Designing a nanobody against a Chloroflexota lipoate--protein ligase

The site on this Chloroflexota lipoate--protein ligase posed a mixed chemical problem. A binder had to cover exposed phenylalanine and isoleucine side chains while accommodating the charges and backbone polar groups around them, which are costly to strip of water unless they find new partners.

Target sequence: MKTATLTRKIPGGKLVRLDLTYSDHIESAKITGDFFLHPEDTLEALVAVIQGTALPINPTALTAKLEQVLADNNAQLIGASPADLVAILQEALT

Starting nanobody: QVQLVESGGGLVQAGGSLRLSCAASGSSISIYKIGWYRQAPGKQRELVAAIFTDGGTYYADSVKGRFTLSRDNAKNTVYLQMNSLKPEDTAVYYCNVKGSGSYWGQGTQVTVSS

This is the structural model for those sequences.
């Protein structure tokens, strides 16, 4: 069981922090930062998709799943994008 | 603990202006993300303007160029200047601050008549 913490300033965006535990898959994930997400409970849905993702991640597939979560929740995410989150995830797991 | 009170709403003709205020107590607003949301009858609440902790701003496309968000840390108050108002701006406007928790005001009604 490994842990990773990574904080990144999104180019053209805001600060995002990921806190992860993982093995051959992502066991737990926490996403915080200076972005806005509305409705706020959409964050739990994003985390649920990330948790259980097998390593190595498929960045295109994971990005599409996160985009679908935003669409399904009619959500506004400001200051970060699903692609940004996946890029930070990939960096944290490397 | 943060308490927020919005004010400045009212009835205005299309093309007019209003300035909303959100007065905070209990903590300094300088350390929070701050948003203005609105909810029109029968619609979901939407974010229309925000100030991030780094001082950057966001405006929804529907209000960009017409609304200006500002902060007066000495008065612990956030303002939303709304110019060139349209009937579709009619809504209850809420301010929100986010830090370790999320805090909302009671809302102020803005009604724009044609």
């Amino acid at each position: 069981m490994k842990t990773a913490t990574l904080t990144r300033k999104i180019p053209g965006g805001k600060l995002v922090r990921l806190d992860l535990t993982y093995s051959d898959h992502i066991e737990s994930a926490k996403i915080t930062g200076d972005f806005f997400l509305h409705p706020e409970d959409t964050l739990e849905a994003l985390v649920a998709v990330i948790q259980g993702t097998a390593l190595p991640i498929n960045p295109t597939a994971l990005t599409a799943k996160l985009e679908q979560v935003l669409a399904d929740n009619n959500a506004q995410l400001i200051g970060a994008s699903p692609a940004d989150l996946v890029a930070i995830l990939q960096e944290a797991l490397t | 603990q943060v308490q927020l009170v919005e004010s400045g709403g009212g009835l205005v003709q299309a093309g007019g202006s209003l300035r909303l205020s959100c007065a905070a107590s209990g903590s300094s607003i300088s350390i929070y993300k701050i948003g203005w949301y609105r909810q029109a009858p029968g619609k979901q609440r939407e974010l229309v303007a925000a100030i991030f902790t780094d001082g950057g701003t966001y405006y929804a496309d529907s209000v960009k160029g017409r609304f200006t968000l500002s902060r007066d840390n000495a008065k612990n108050t956030v303002y939303l200047q709304m110019n060139s108002l349209k009937p579709e701006d009619t809504a209850v406007y809420y301010c929100n601050v986010k830090g370790s928790g999320s805090y909302w005001g009671q809302g102020t009604q803005v009604t724009v008549s044609s």

All structures and outcomes here were predictions, with no affinity measurements behind them. Numbering is sequential along each chain and follows no antibody scheme.

In the starting model, binder Leu47, Ala50 and Phe52 gathered around target Phe36, while binder Lys33 hydrogen-bonded to the neighbouring target backbone. The nanobody's framework met target His38, and its CDR3 reached target Glu40. Each variant was made from the parent, meaning the best design up to that point, and compared with it.

1. K98E made the modelled interaction stronger. In CDR3, Lys98 had formed a salt bridge with target Glu40. The glutamate stayed against target Phe36 and hydrogen-bonded to the backbone of target Leu37, while the binder's Gly101 backbone bonded to Glu40 and its Trp104 settled against target His38. These gains apparently outweighed the cost of bringing like charges together, and the variant became the parent.

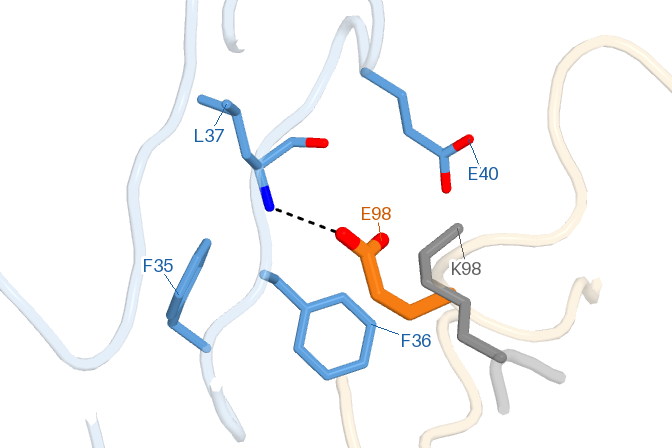
K98E, with the old side chain gray, the new one orange, and target Phe35, Phe36, Leu37 and Glu40 blue. Throughout, dashed lines are the polar contacts of just the one model drawn; the description keeps to bonds found in a majority of the models.

2. Y58W was predicted to stabilize the complex. Both rings at this CDR2 position lay against target Ile78, but the broader indole may have covered that aliphatic side chain better. The backbone of binder Ser100 also gained a hydrogen bond to target Glu40. Trp58 was carried forward.

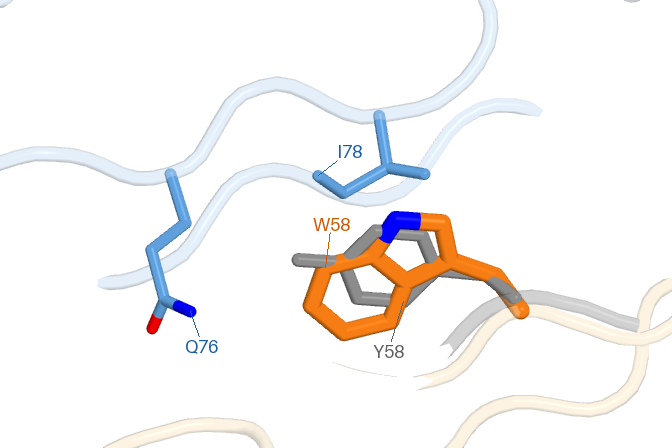
Y58W beside target Gln76 and Ile78.

3. G101R left the modelled interaction about as strong as before. The CDR3 arginine found no lasting partner, the backbone bond to target Glu40 disappeared, and binder Glu98 let go of target Phe36 and Leu37. New contacts may have compensated, including hydrogen bonds from binder Ser102 to Glu40 and from binder Gln44 to the backbone of target Asn74. The parent was unchanged.

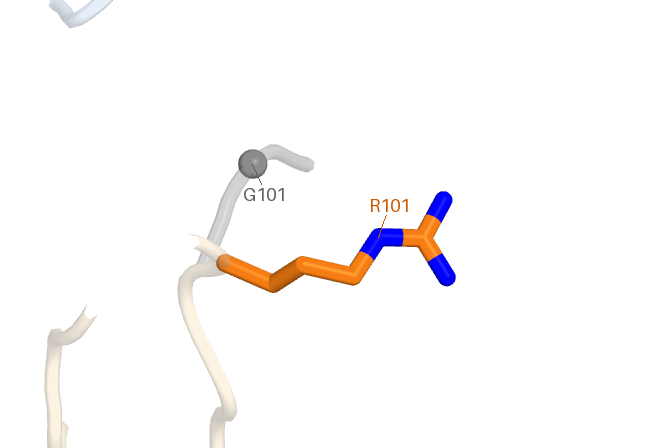
G101R, with the old binder laid onto the new pose and no target residue near enough to draw.

4. F52R was predicted to destabilize the complex severely. From CDR2, Phe52 had lain across target Lys14, Asp34, Phe35, Phe36 and Ile78, whereas the arginine variant could not be placed reliably. A flexible cation was probably a poor replacement for a ring on this partly nonpolar surface, especially beside Lys14.

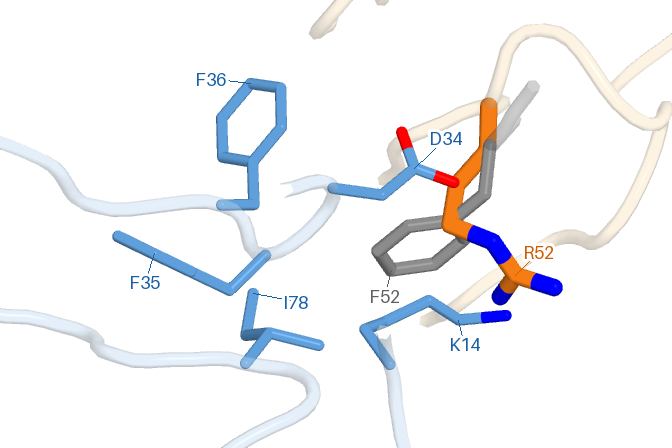
F52R among target Lys14, Asp34, Phe35, Phe36 and Ile78.

5. With F52W, the modelled interaction got stronger. The indole kept the packing against target Lys14, Phe36 and Ile78 and added a hydrogen bond to the backbone of target Asp34, which a phenyl ring cannot donate. Asp34 also changed partners, leaving binder Thr53 for a salt bridge and a backbone hydrogen bond with binder Lys33. Tryptophan seemed to suit both the nonpolar patch and its polar edge, and it joined the parent.

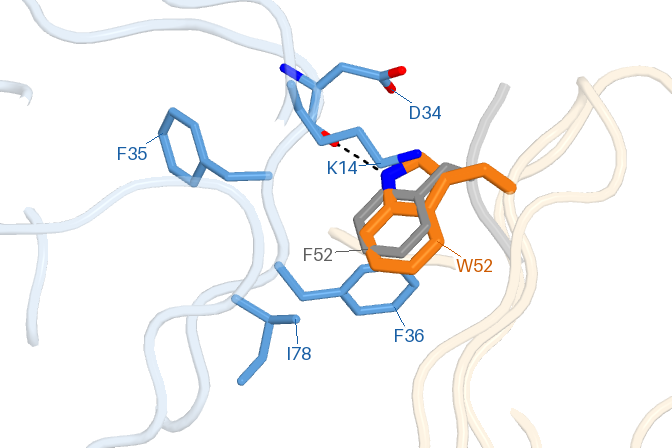
F52W among target Lys14, Asp34, Phe35, Phe36 and Ile78.

6. I51V made little difference to predicted stability. Ile51 in CDR2 had no persistent target contact, and the smaller valine only grazed target Phe36. Some contacts shifted elsewhere, but this side chain appeared peripheral to the interface, and the parent kept isoleucine.

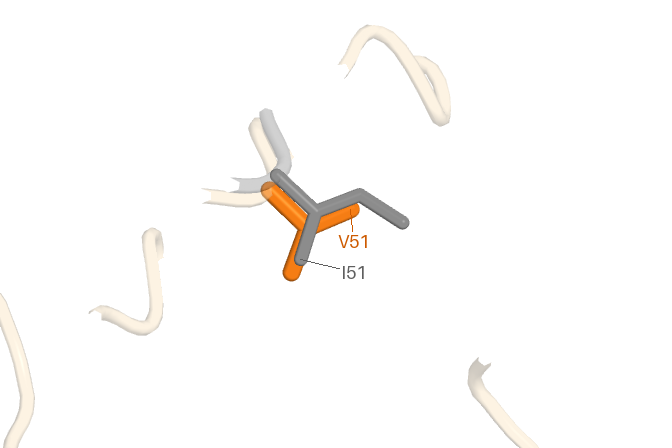
I51V, with no target residue near enough to draw.

7. W52E made the modelled interaction much weaker. No dependable binding arrangement emerged to compare with the parent's. Glutamate presumably could not replace the indole's cover of target Phe36 and Ile78, and it would have put a carboxylate near target Asp34 where a hydrogen-bond donor had been.

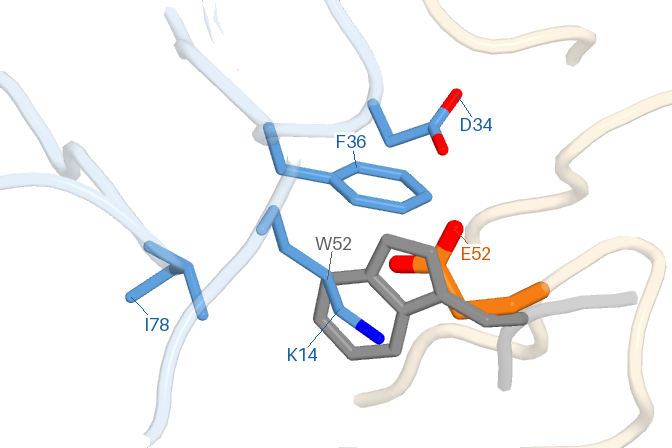
W52E with target Lys14, Asp34, Phe36 and Ile78.

8. E98I was predicted to destabilize the complex greatly. Isoleucine still touched target Phe36 and removed the like-charge pairing with target Glu40, but the hydrogen bond to the target Leu37 backbone was gone. Binder Ser100 and Gly101 also lost their backbone bonds to Glu40, suggesting that Glu98 had helped to seat the CDR3 loop.

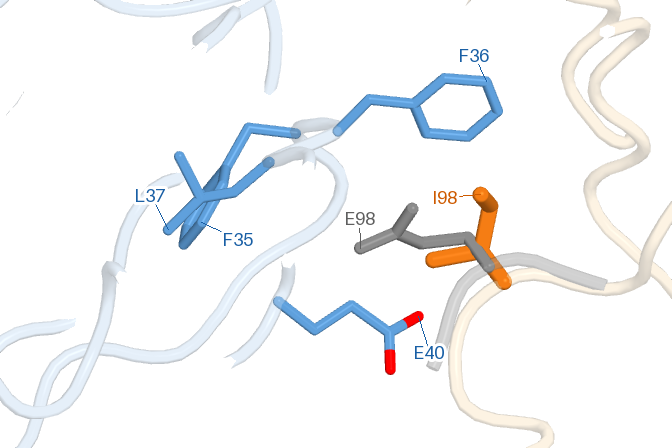
E98I with target Phe35, Phe36, Leu37 and Glu40.

9. After K33V, the modelled interaction was far weaker. Lys33 had extended from CDR1 to the backbone of target Gly33, Asp34 and Phe35 and paired with the Asp34 carboxylate. Valine, short and uncharged, retained only the packing on target Phe36, and CDR3 lost hydrogen bonds too. The position probably needed lysine's reach, its charge, or both.

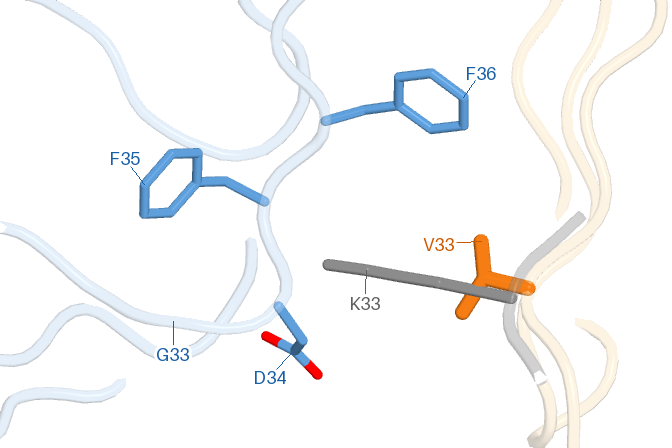
K33V beside target Gly33, Asp34, Phe35 and Phe36.

10. G101Y brought a large predicted destabilization. The tyrosine rested against target Glu40 in place of glycine's backbone hydrogen bond, and binder Gly99 lost its bond to Glu40 as well. A ring against a carboxylate was likely a poor exchange for backbone donors.

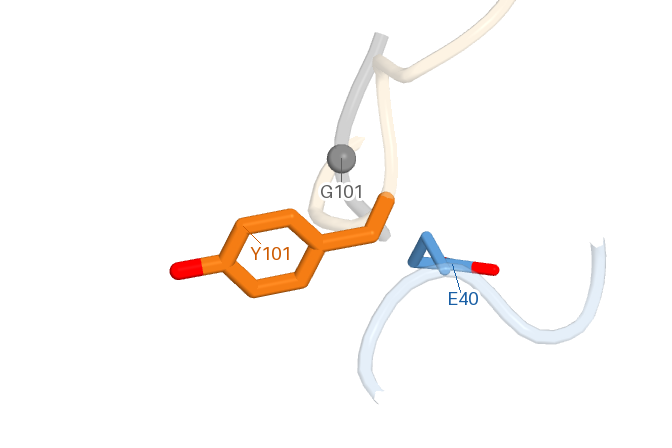
G101Y beside target Glu40.

11. W52Y sharply weakened the modelled interaction. Tryptophan had combined packing with a bond to the target Asp34 backbone, but the tyrosine variant gave no trustworthy pose. Since phenylalanine had been accommodated here, smaller size alone seemed an insufficient explanation. The hydroxyl may have fitted badly, though no contacts could confirm it.

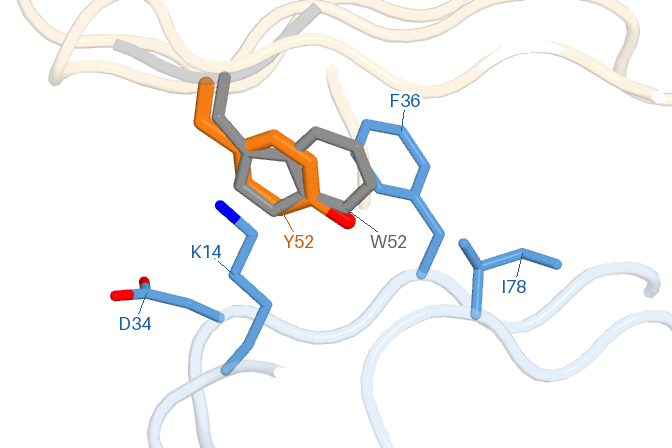
W52Y with target Lys14, Asp34, Phe36 and Ile78.

12. G101K was predicted to destabilize the complex. Lysine gave up the backbone bond to target Glu40 without forming a salt bridge, and binder Glu98 lost its hold on target Phe36 and Leu37. Arginine had caused similar losses but gained contacts elsewhere. Lysine gained none, which may explain the difference.

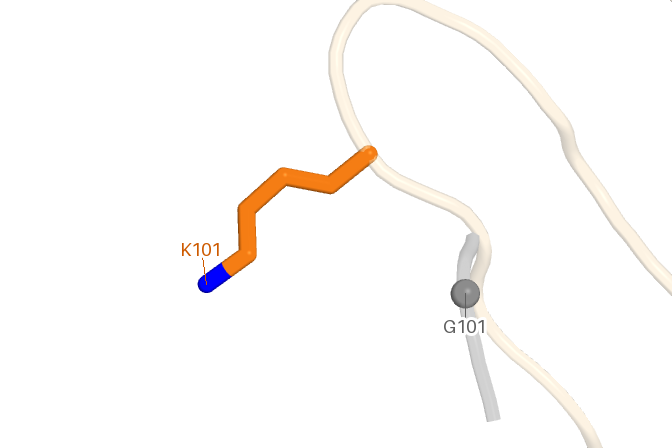
G101K, with the old binder laid onto the new pose and no target residue near enough to draw.

13. With G35Y, the modelled interaction became much weaker. Gly35 in CDR1 had only brushed target Phe36, and the variant could not be positioned with confidence. That light contact may have marked space needed for the target's ring, which a tyrosine would have crowded.

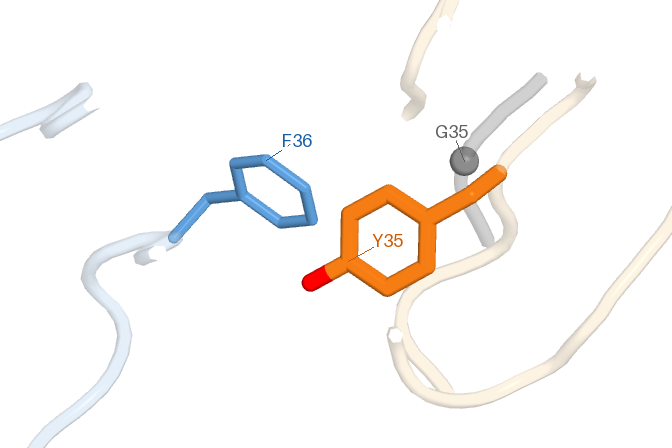
G35Y beside target Phe36.

14. G35T was predicted to be strongly destabilizing. Although much smaller than tyrosine, threonine also left the binding geometry unresolved. Its branching close to the backbone could still have obstructed target Phe36 or disturbed neighbouring binder residues.

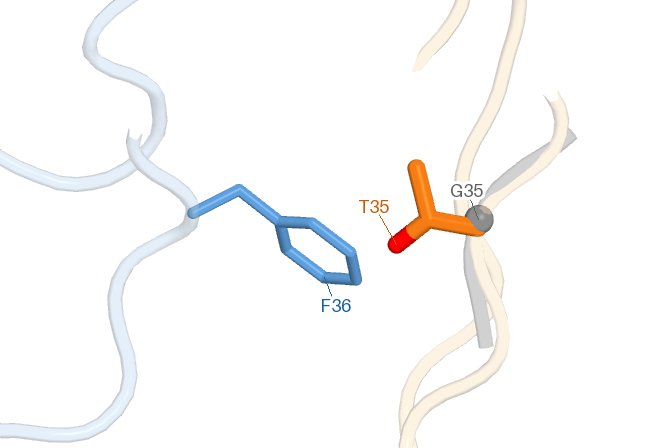
G35T near target Phe36, with the variant laid onto the earlier design's pose.

15. G35S also weakened the modelled interaction drastically, and again no reliable pose was found. With even serine poorly tolerated, the simplest inference was that the position facing target Phe36 had little room for any side chain, although a need for glycine's backbone freedom remained possible.

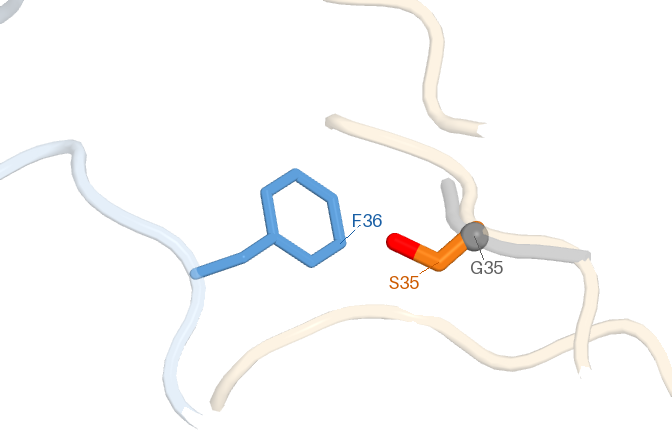
G35S near target Phe36, with the variant laid onto the earlier design's pose.

16. G99D left predicted stability essentially unchanged. This CDR3 position traded its backbone hydrogen bond to target Glu40 for a glancing contact. Binder Lys33 lost its bonds to the target backbone but kept its salt bridge, and binder Arg45 gained packing against target His38. The contacts did not readily explain why the losses cost so little. The parent retained Gly99.

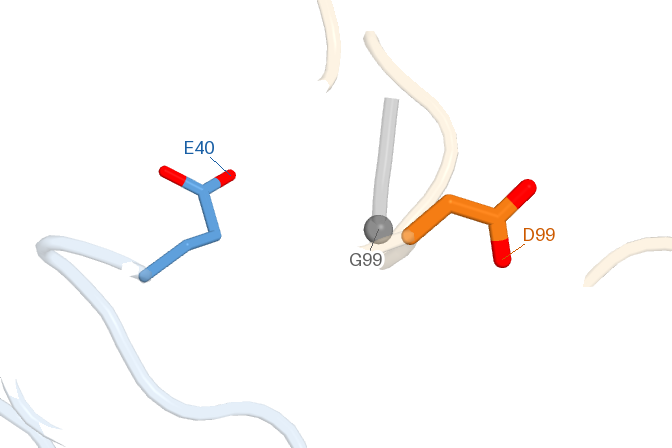
G99D beside target Glu40.

The best design overall was F52W/Y58W/K98E, with a confidently modelled interface and a predicted interaction far stronger than that of the starting nanobody.

Final sequence: QVQLVESGGGLVQAGGSLRLSCAASGSSISIYKIGWYRQAPGKQRELVAAIWTDGGTWYADSVKGRFTLSRDNAKNTVYLQMNSLKPEDTAVYYCNVEGSGSYWGQGTQVTVSS

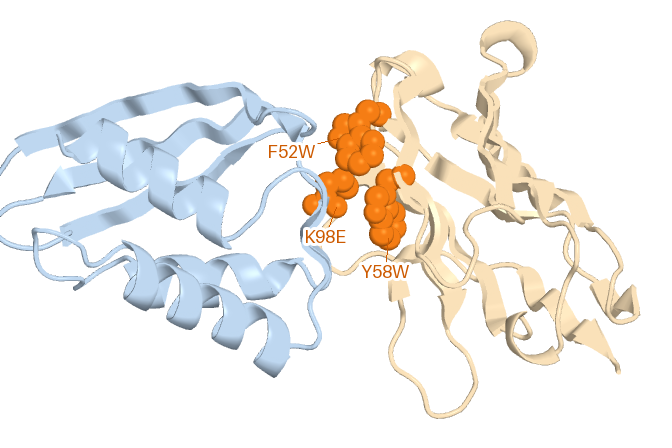
The whole final complex, with the target pale blue, the binder pale orange and the side chains that differ from the start as orange spheres.

Against this target, the predictions favored broad aromatic cover of Phe36 and Ile78 together with hydrogen bonds to the nearby backbone. On the binder, that meant tryptophan at 52 for packing and hydrogen bonding, tryptophan at 58 over target Ile78, lysine at 33 beside target Asp34, and glutamate at 98 reaching the target Leu37 backbone despite the neighbouring negative charge. They also favored glycine at 35, apparently to leave room for Phe36, and a CDR3 backbone able to bond to target Glu40, although Arg101 and Asp99 were each tolerated without benefit. The choices to avoid were arginine, glutamate or tyrosine at 52, branched nonpolar replacements at 33 and 98, tyrosine or lysine at 101, and even a side chain as small as serine at 35.